# Pairing a minibinder with a ubiquitin-like domain from Morchella

The site on this Morchella ubiquitin-like domain-containing protein combines an exposed strand edge, a nonpolar patch between that strand and a helix, and a rim of lysines. A binder has to satisfy backbone hydrogen bonds and cover the patch while accommodating the positive charges around it.

Target sequence: MDVKPDIKPKTIAPGAPLTIIVRSQQHGELAFKIKSSAPFYKVANAYCKTKGINPSSVRFHSDGVRLVNDKTIAELDLEPEEDEDGLKVYIEAFLEQVGGDGGRCSKY

Starting minibinder, 86 residues: GKPKIKIEIIREGGRLKIIVEAQAEDDDIMELIAVIENPSDEREIREAVREAVRFAASFFEDEDSEEARRFINEIYRKIYRVIRRQ

All structures are computed, and every statement about binding comes from a prediction of interface quality, not a measurement.

Initially, the binder's third strand pairs with the target's strand through E31 and I33. Binder M30, L32 and F55 cover the nonpolar patch, its first helix lies against the target's helix, and its D27, E51 and E63 form salt bridges with target K42, K51 and K49, respectively. Each candidate edits the parent, meaning the best binder so far.

## 1. E31→N and R54→P

After E31→N and R54→P, predicted binding is greatly reduced. N31 keeps the backbone hydrogen bond to target K33 and packs against that residue. In the binder's first helix, R54 rests on target T50, whereas P54 only grazes K49 and T50. Proline lacks the amide hydrogen a helix needs, making it the likelier cause, though neither edit is isolated.

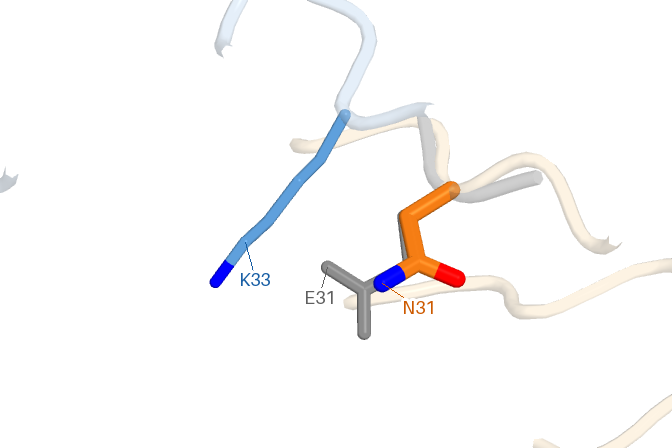
E31→N beside target K33, with the old side chain gray, the new one orange and target residues blue. Only one of the repeated predictions is pictured each time, with dashes for its possible hydrogen bonds; the text counts only contacts that most of the models share.

## 2. I29→P and E51→D

The predicted outcome of I29→P with E51→D is an improvement. The shorter D51 keeps the helix's contacts with target L30 and T50 and its salt bridge to K51, and now also packs against K51. Loop position 29 hardly meets the target either way, but neighbouring D28 gains packing and a salt bridge with target K35. Proline may steady the loop, though either edit could be responsible. This candidate becomes the parent.

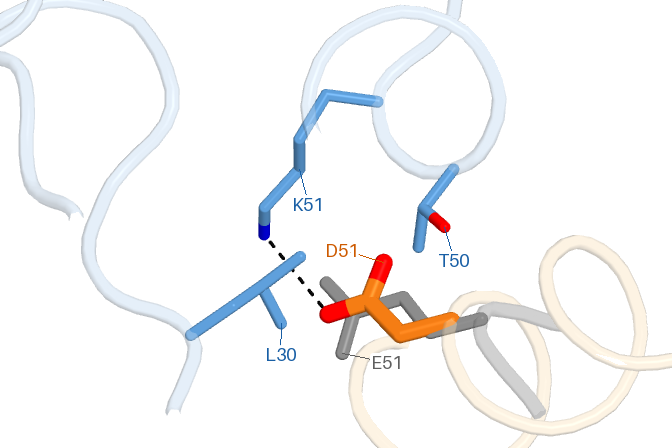
E51→D with target L30, T50 and K51.

## 3. E12→R and E31→A

The binder with E12→R and E31→A is a predicted hit comparable to the parent. Position 12, in the first strand, makes no lasting target contact. A31 gives up the parent's packing on target K33 but keeps the backbone hydrogen bond, suggesting that the main chain matters most here. The parent stays.

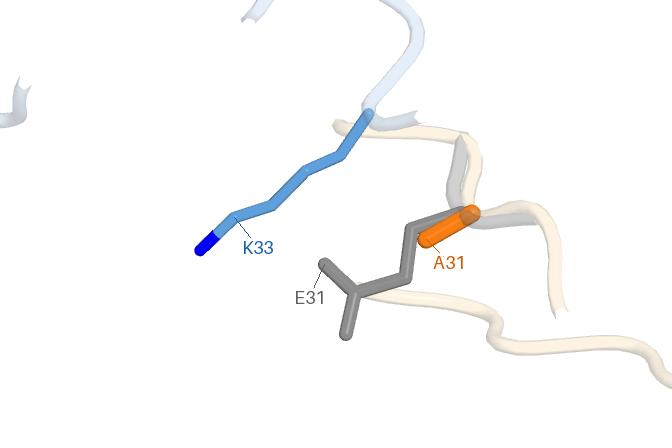
E31→A beside target K33.

## 4. M30→L and E31→A

With M30→L and E31→A, the binder is expected to bind about as strongly as the parent. Binder M30 reaches target F32 and I34 on the strand and V43 and A46 on the helix; the shorter, branched leucine reaches only the strand. A31 stays paired with target K33, while binder D28 loses target K35. The contacts do not explain why these losses are tolerated, and neither edit is kept.

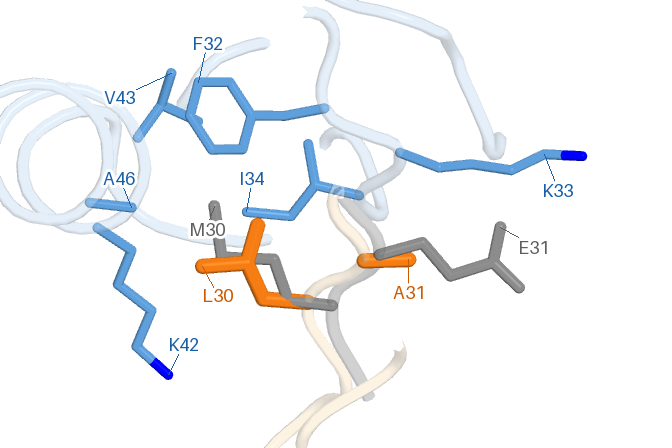
M30→L and E31→A with target F32, K33, I34, K42, V43 and A46.

## 5. K17→R, A52→G and R81→E

Against the parent, K17→R, A52→G and R81→E together give stronger predicted binding. They lie in the binder's second strand, first helix and second helix, respectively, and none touches the target steadily before or after, so contacts offer no explanation. R81→E makes the binder more negative, which might suit a lysine-rich site, but that is conjecture. All three carry forward in the new parent.

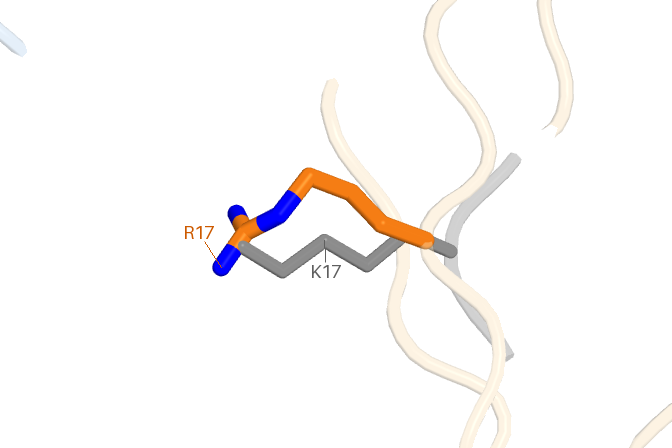
K17→R, with no target residue near enough to draw.

## 6. I7→V, D27→G and D51→L

I7→V, D27→G and D51→L appear highly detrimental to predicted binding. G27 loses the loop's salt bridge to target K42, and L51 still packs on target L30 and T50 but cannot pair with K51. Position 7 stays off the interface, and binder I33 gains packing on target A31. Removing acids that face lysines plausibly explains the drop, and the parent stands.

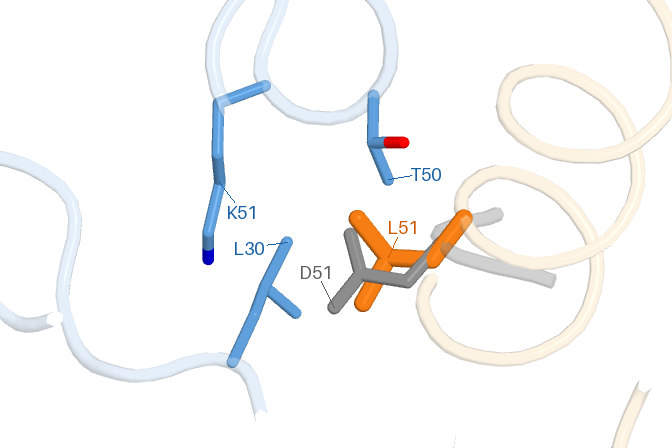
D51→L with target L30, T50 and K51.

## 7. E12→R and S58→G

Following E12→R and S58→G, modelled binding is reduced. R12 now forms a salt bridge with target D85, where E12 has no steady partner. Helical S58 packs on target K49, which glycine scarcely reaches. Since E12→R also appears in the neutral candidate 3, lost packing or a looser helix at 58 is the more likely cause. Both edits are dropped.

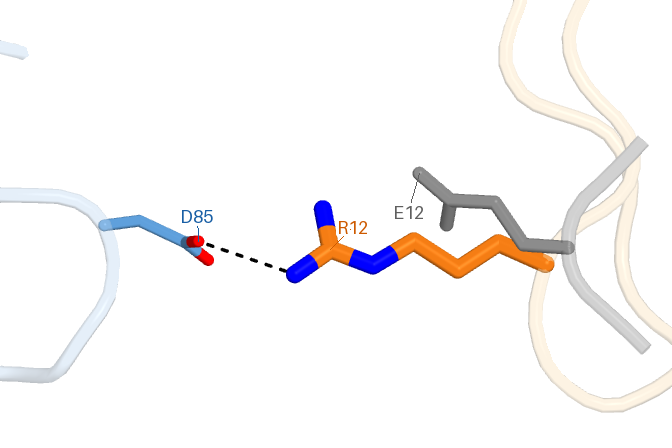
E12→R with target D85.

## 8. M30→L and V35→I

For engagement of the target, M30→L with V35→I is a predicted loss. Leucine again misses target V43 and A46, and binder position 35, further along the third strand, makes no steady contact. Binder I33 picks up packing on target A31, while D28 stops packing on target K35. Candidate 4 tolerates the same leucine, so V35→I or the combination may be at fault. The parent is unchanged.

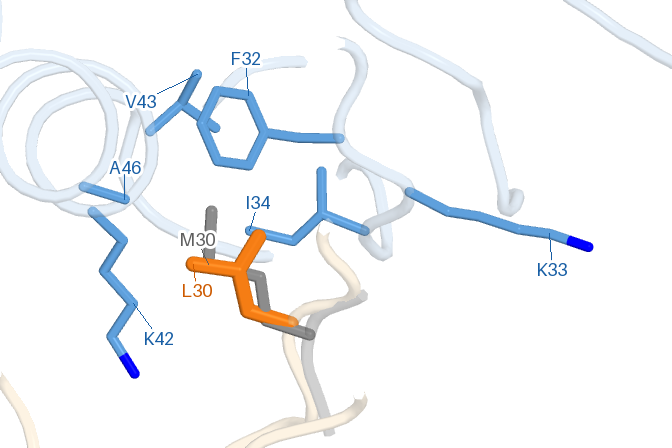
M30→L with target F32, K33, I34, K42, V43 and A46.

## 9. D27→N, I33→Q and R54→L

The binder carrying D27→N, I33→Q and R54→L is modelled as a weaker hit than the parent. Neutral N27 trades the salt bridge with target K42 for a hydrogen bond, and Q33 stays paired with target A31. The parent's R54 donates a hydrogen bond to the backbone of target T50, whereas leucine can only pack there. Either polar change could contribute, and none of the edits is retained.

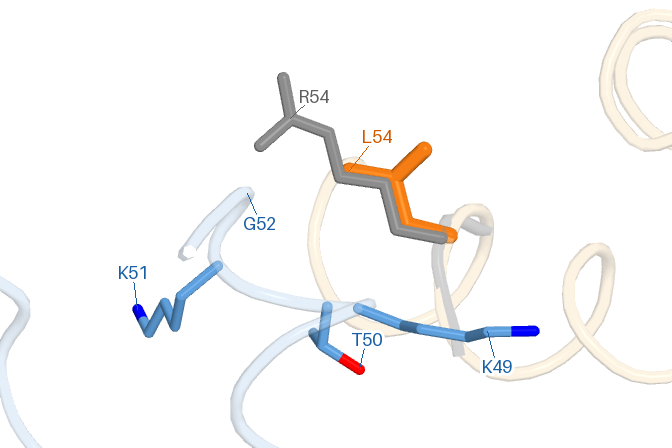
R54→L with target K49, T50, K51 and G52.

## 10. D28→P and E31→H

With D28→P and E31→H, the binder is predicted to bind more weakly than the parent. H31 preserves both the backbone hydrogen bond and packing with target K33. P28 abandons the salt bridge and packing with target K35, the more evident cost, although both edits remove an acid near a lysine. The parent remains.

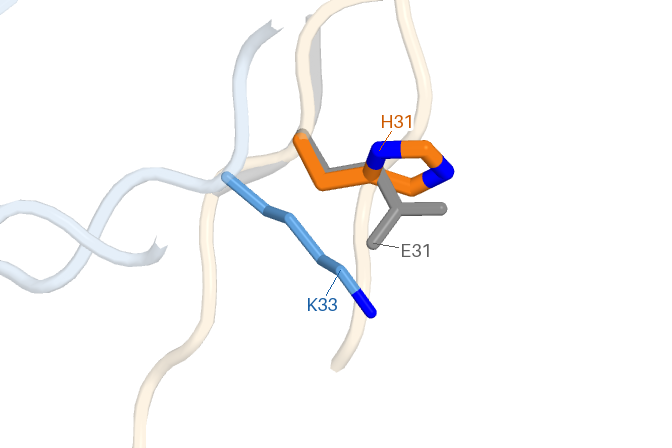
E31→H beside target K33.

## 11. I33→V and R54→V

Compared with the parent, I33→V plus R54→V is computed to be weaker. V33 maintains the backbone bond to target A31. V54 packs on target T50 and Y108 but loses arginine's hydrogen bond to T50. That loss, or valine's poor fit in helices, may outweigh the added contact. The edits are set aside.

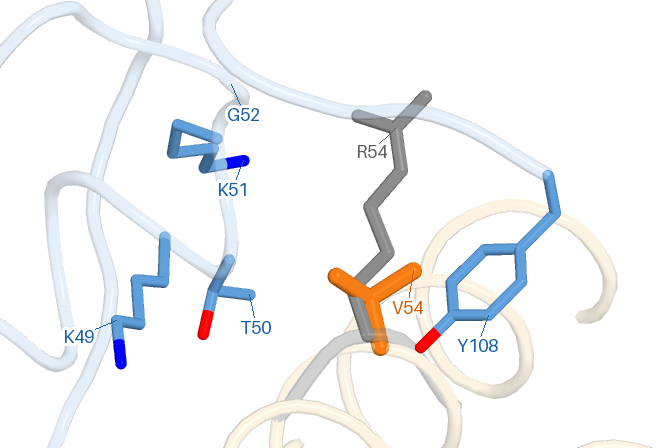
R54→V with target K49, T50, K51, G52 and Y108.

## 12. Q23→V, M30→L and D51→E

Q23→V, M30→L and D51→E look strongly detrimental to modelled binding. L30 again falls short of the target's helix, while E51 keeps the salt bridge to target K51 but no longer packs on target L30 or K51. Position 23, in the second strand, has no steady contact, and binder I33 gains packing on target A31. Thinner packing may contribute but hardly explains so large a drop. The parent is kept.

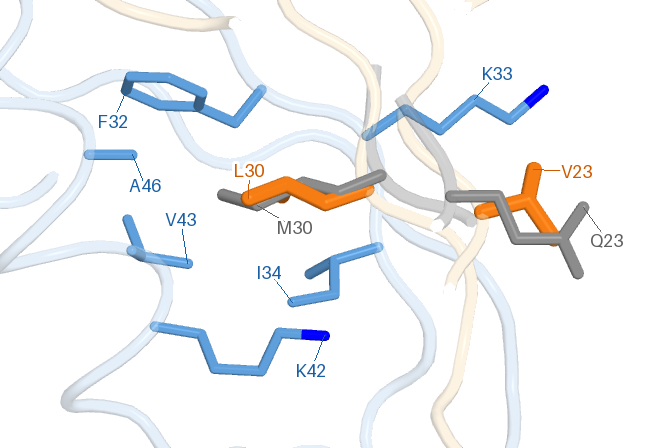
M30→L and Q23→V with target F32, K33, I34, K42, V43 and A46.

## 13. I33→Y and F55→T

After I33→Y and F55→T, predicted binding falls sharply. The complex has no reliable modelled arrangement, so new contacts cannot be read. In the parent, I33 pairs with target A31 and F55 covers target F32 and A46. Small, polar threonine may leave that patch exposed, or tyrosine may crowd the strand. Neither edit carries forward.

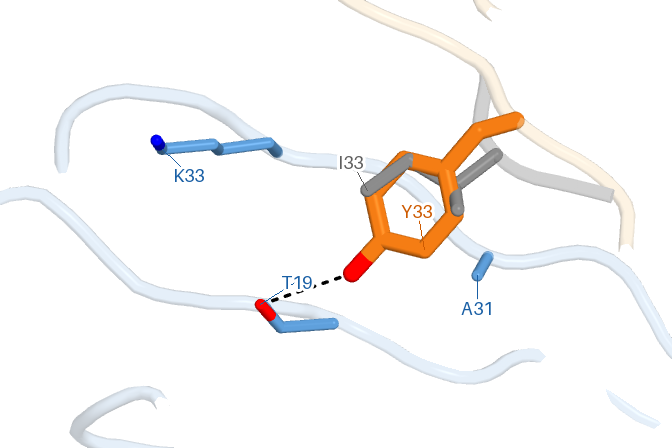
I33→Y with target T19, A31 and K33.

## 14. M30→L and E31→A

Applied to the current parent, M30→L with E31→A yields essentially no change in predicted engagement. As in candidate 4, leucine holds target F32 and I34 while releasing V43 and A46, and alanine keeps only the backbone bond to target K33. This time the D28 contacts survive. The pair again seems tolerable, but does not displace the parent.

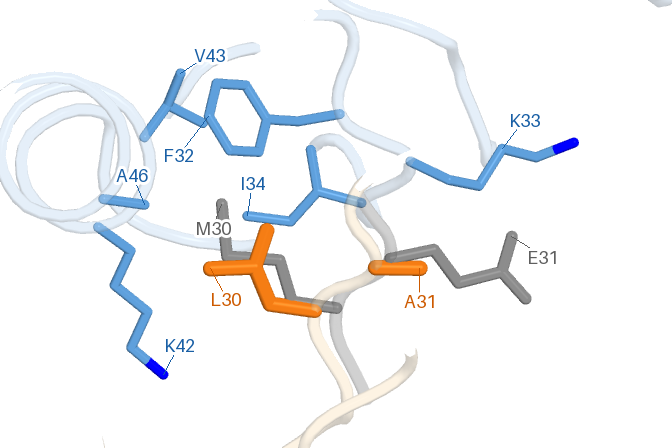
M30→L and E31→A with target F32, K33, I34, K42, V43 and A46.

## 15. P29→A and E31→D

The binder with P29→A and E31→D is expected to be a weaker hit than the parent. D31 retains its contacts with target K33, and A29 only brushes K33 and I34. However, binder D28 loses target K35, and M30 shifts from target V43 to K42. This fits the idea that proline positions the loop, although candidate 4 loses K35 without a penalty. The parent holds.

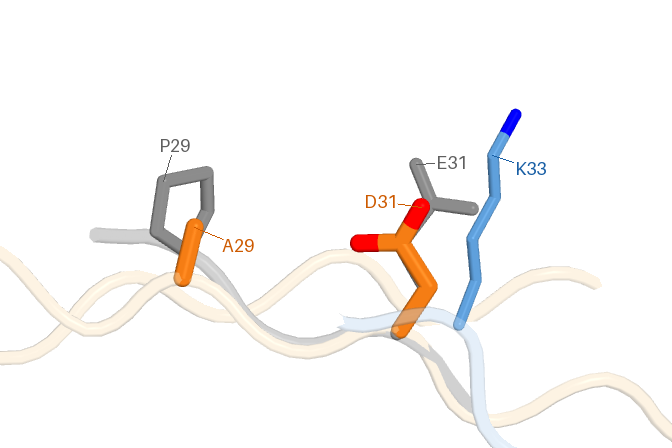
E31→D and P29→A near target K33.

## 16. I33→T and R54→K

With I33→T and R54→K, the binder is modelled to bind less strongly than the parent. T33 stays paired with target A31. K54 keeps the positive charge and packing on target T50 but not the backbone hydrogen bond, hinting that arginine's reach and geometry matter. As in candidates 9 and 11, position 33 changes too, so the effects cannot be separated. Neither edit is adopted.

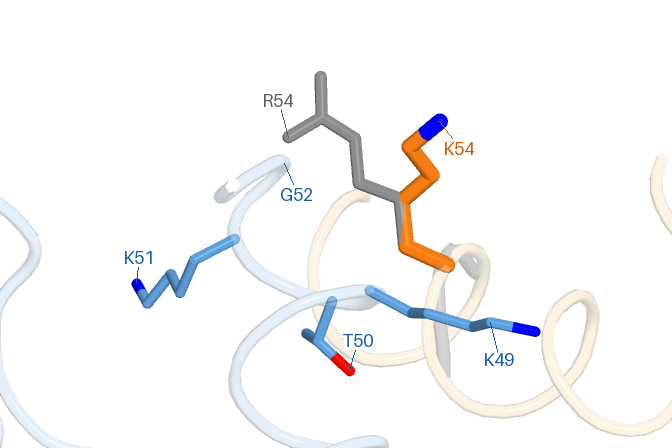
R54→K with target K49, T50, K51 and G52.

## 17. M30→W, D51→S and F55→Y

Relative to the parent, M30→W, D51→S and F55→Y give far weaker predicted binding. No dependable binding geometry emerges. Tryptophan and tyrosine may overfill the patch around target F32 and A46 that binder M30 and F55 share, while serine removes the charge facing target K51. These edits are discarded.

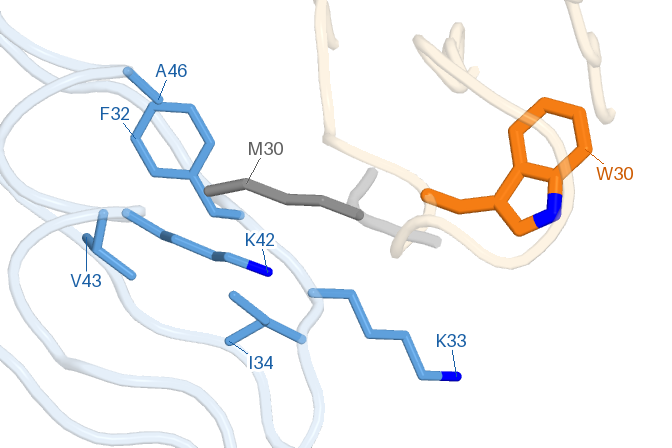
M30→W laid onto the parent's pose, with target F32, K33, I34, K42, V43 and A46.

## What this target wants from a binder

Candidate 5 is the best overall, carrying K17→R, I29→P, E51→D, A52→G and R81→E. Its predicted binding is far better than the starting design's, and its modelled interface is confident.

Final sequence: GKPKIKIEIIREGGRLRIIVEAQAEDDDPMELIAVIENPSDEREIREAVRDGVRFAASFFEDEDSEEARRFINEIYRKIYEVIRRQ

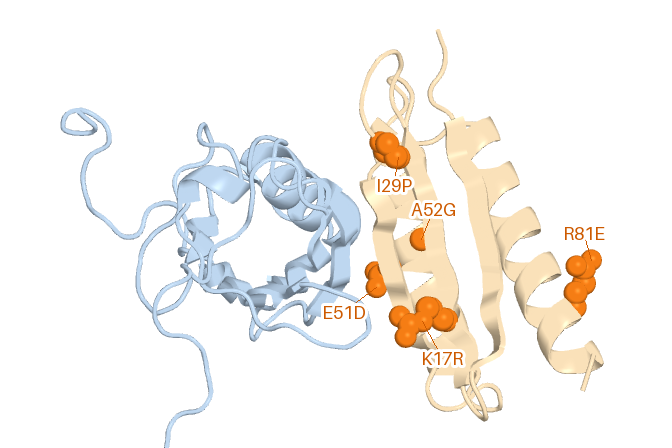
The final complex, with the target pale blue, the binder pale orange and side chains that differ from the start as orange spheres.

The predictions favor a binder strand whose positions 31 and 33 pair with the backbone of target K33 and A31, beside a nonpolar cluster of M30, L32 and F55 around target F32. Alanine is tolerated at binder position 31, and leucine alongside it at 30, without predicted gain.

Around that core, they favor aspartates at binder positions 27, 28 and 51, facing target K42, K35 and K51, with proline at 29. On the binder's helix, they favor R54 to hydrogen-bond with the backbone of target T50, and S58 against target K49.

The predictions discourage removing those acids, placing proline at 54 or glycine at 58, crowding the nonpolar patch and shrinking F55. Because every candidate combines edits, these preferences for individual positions remain inferences.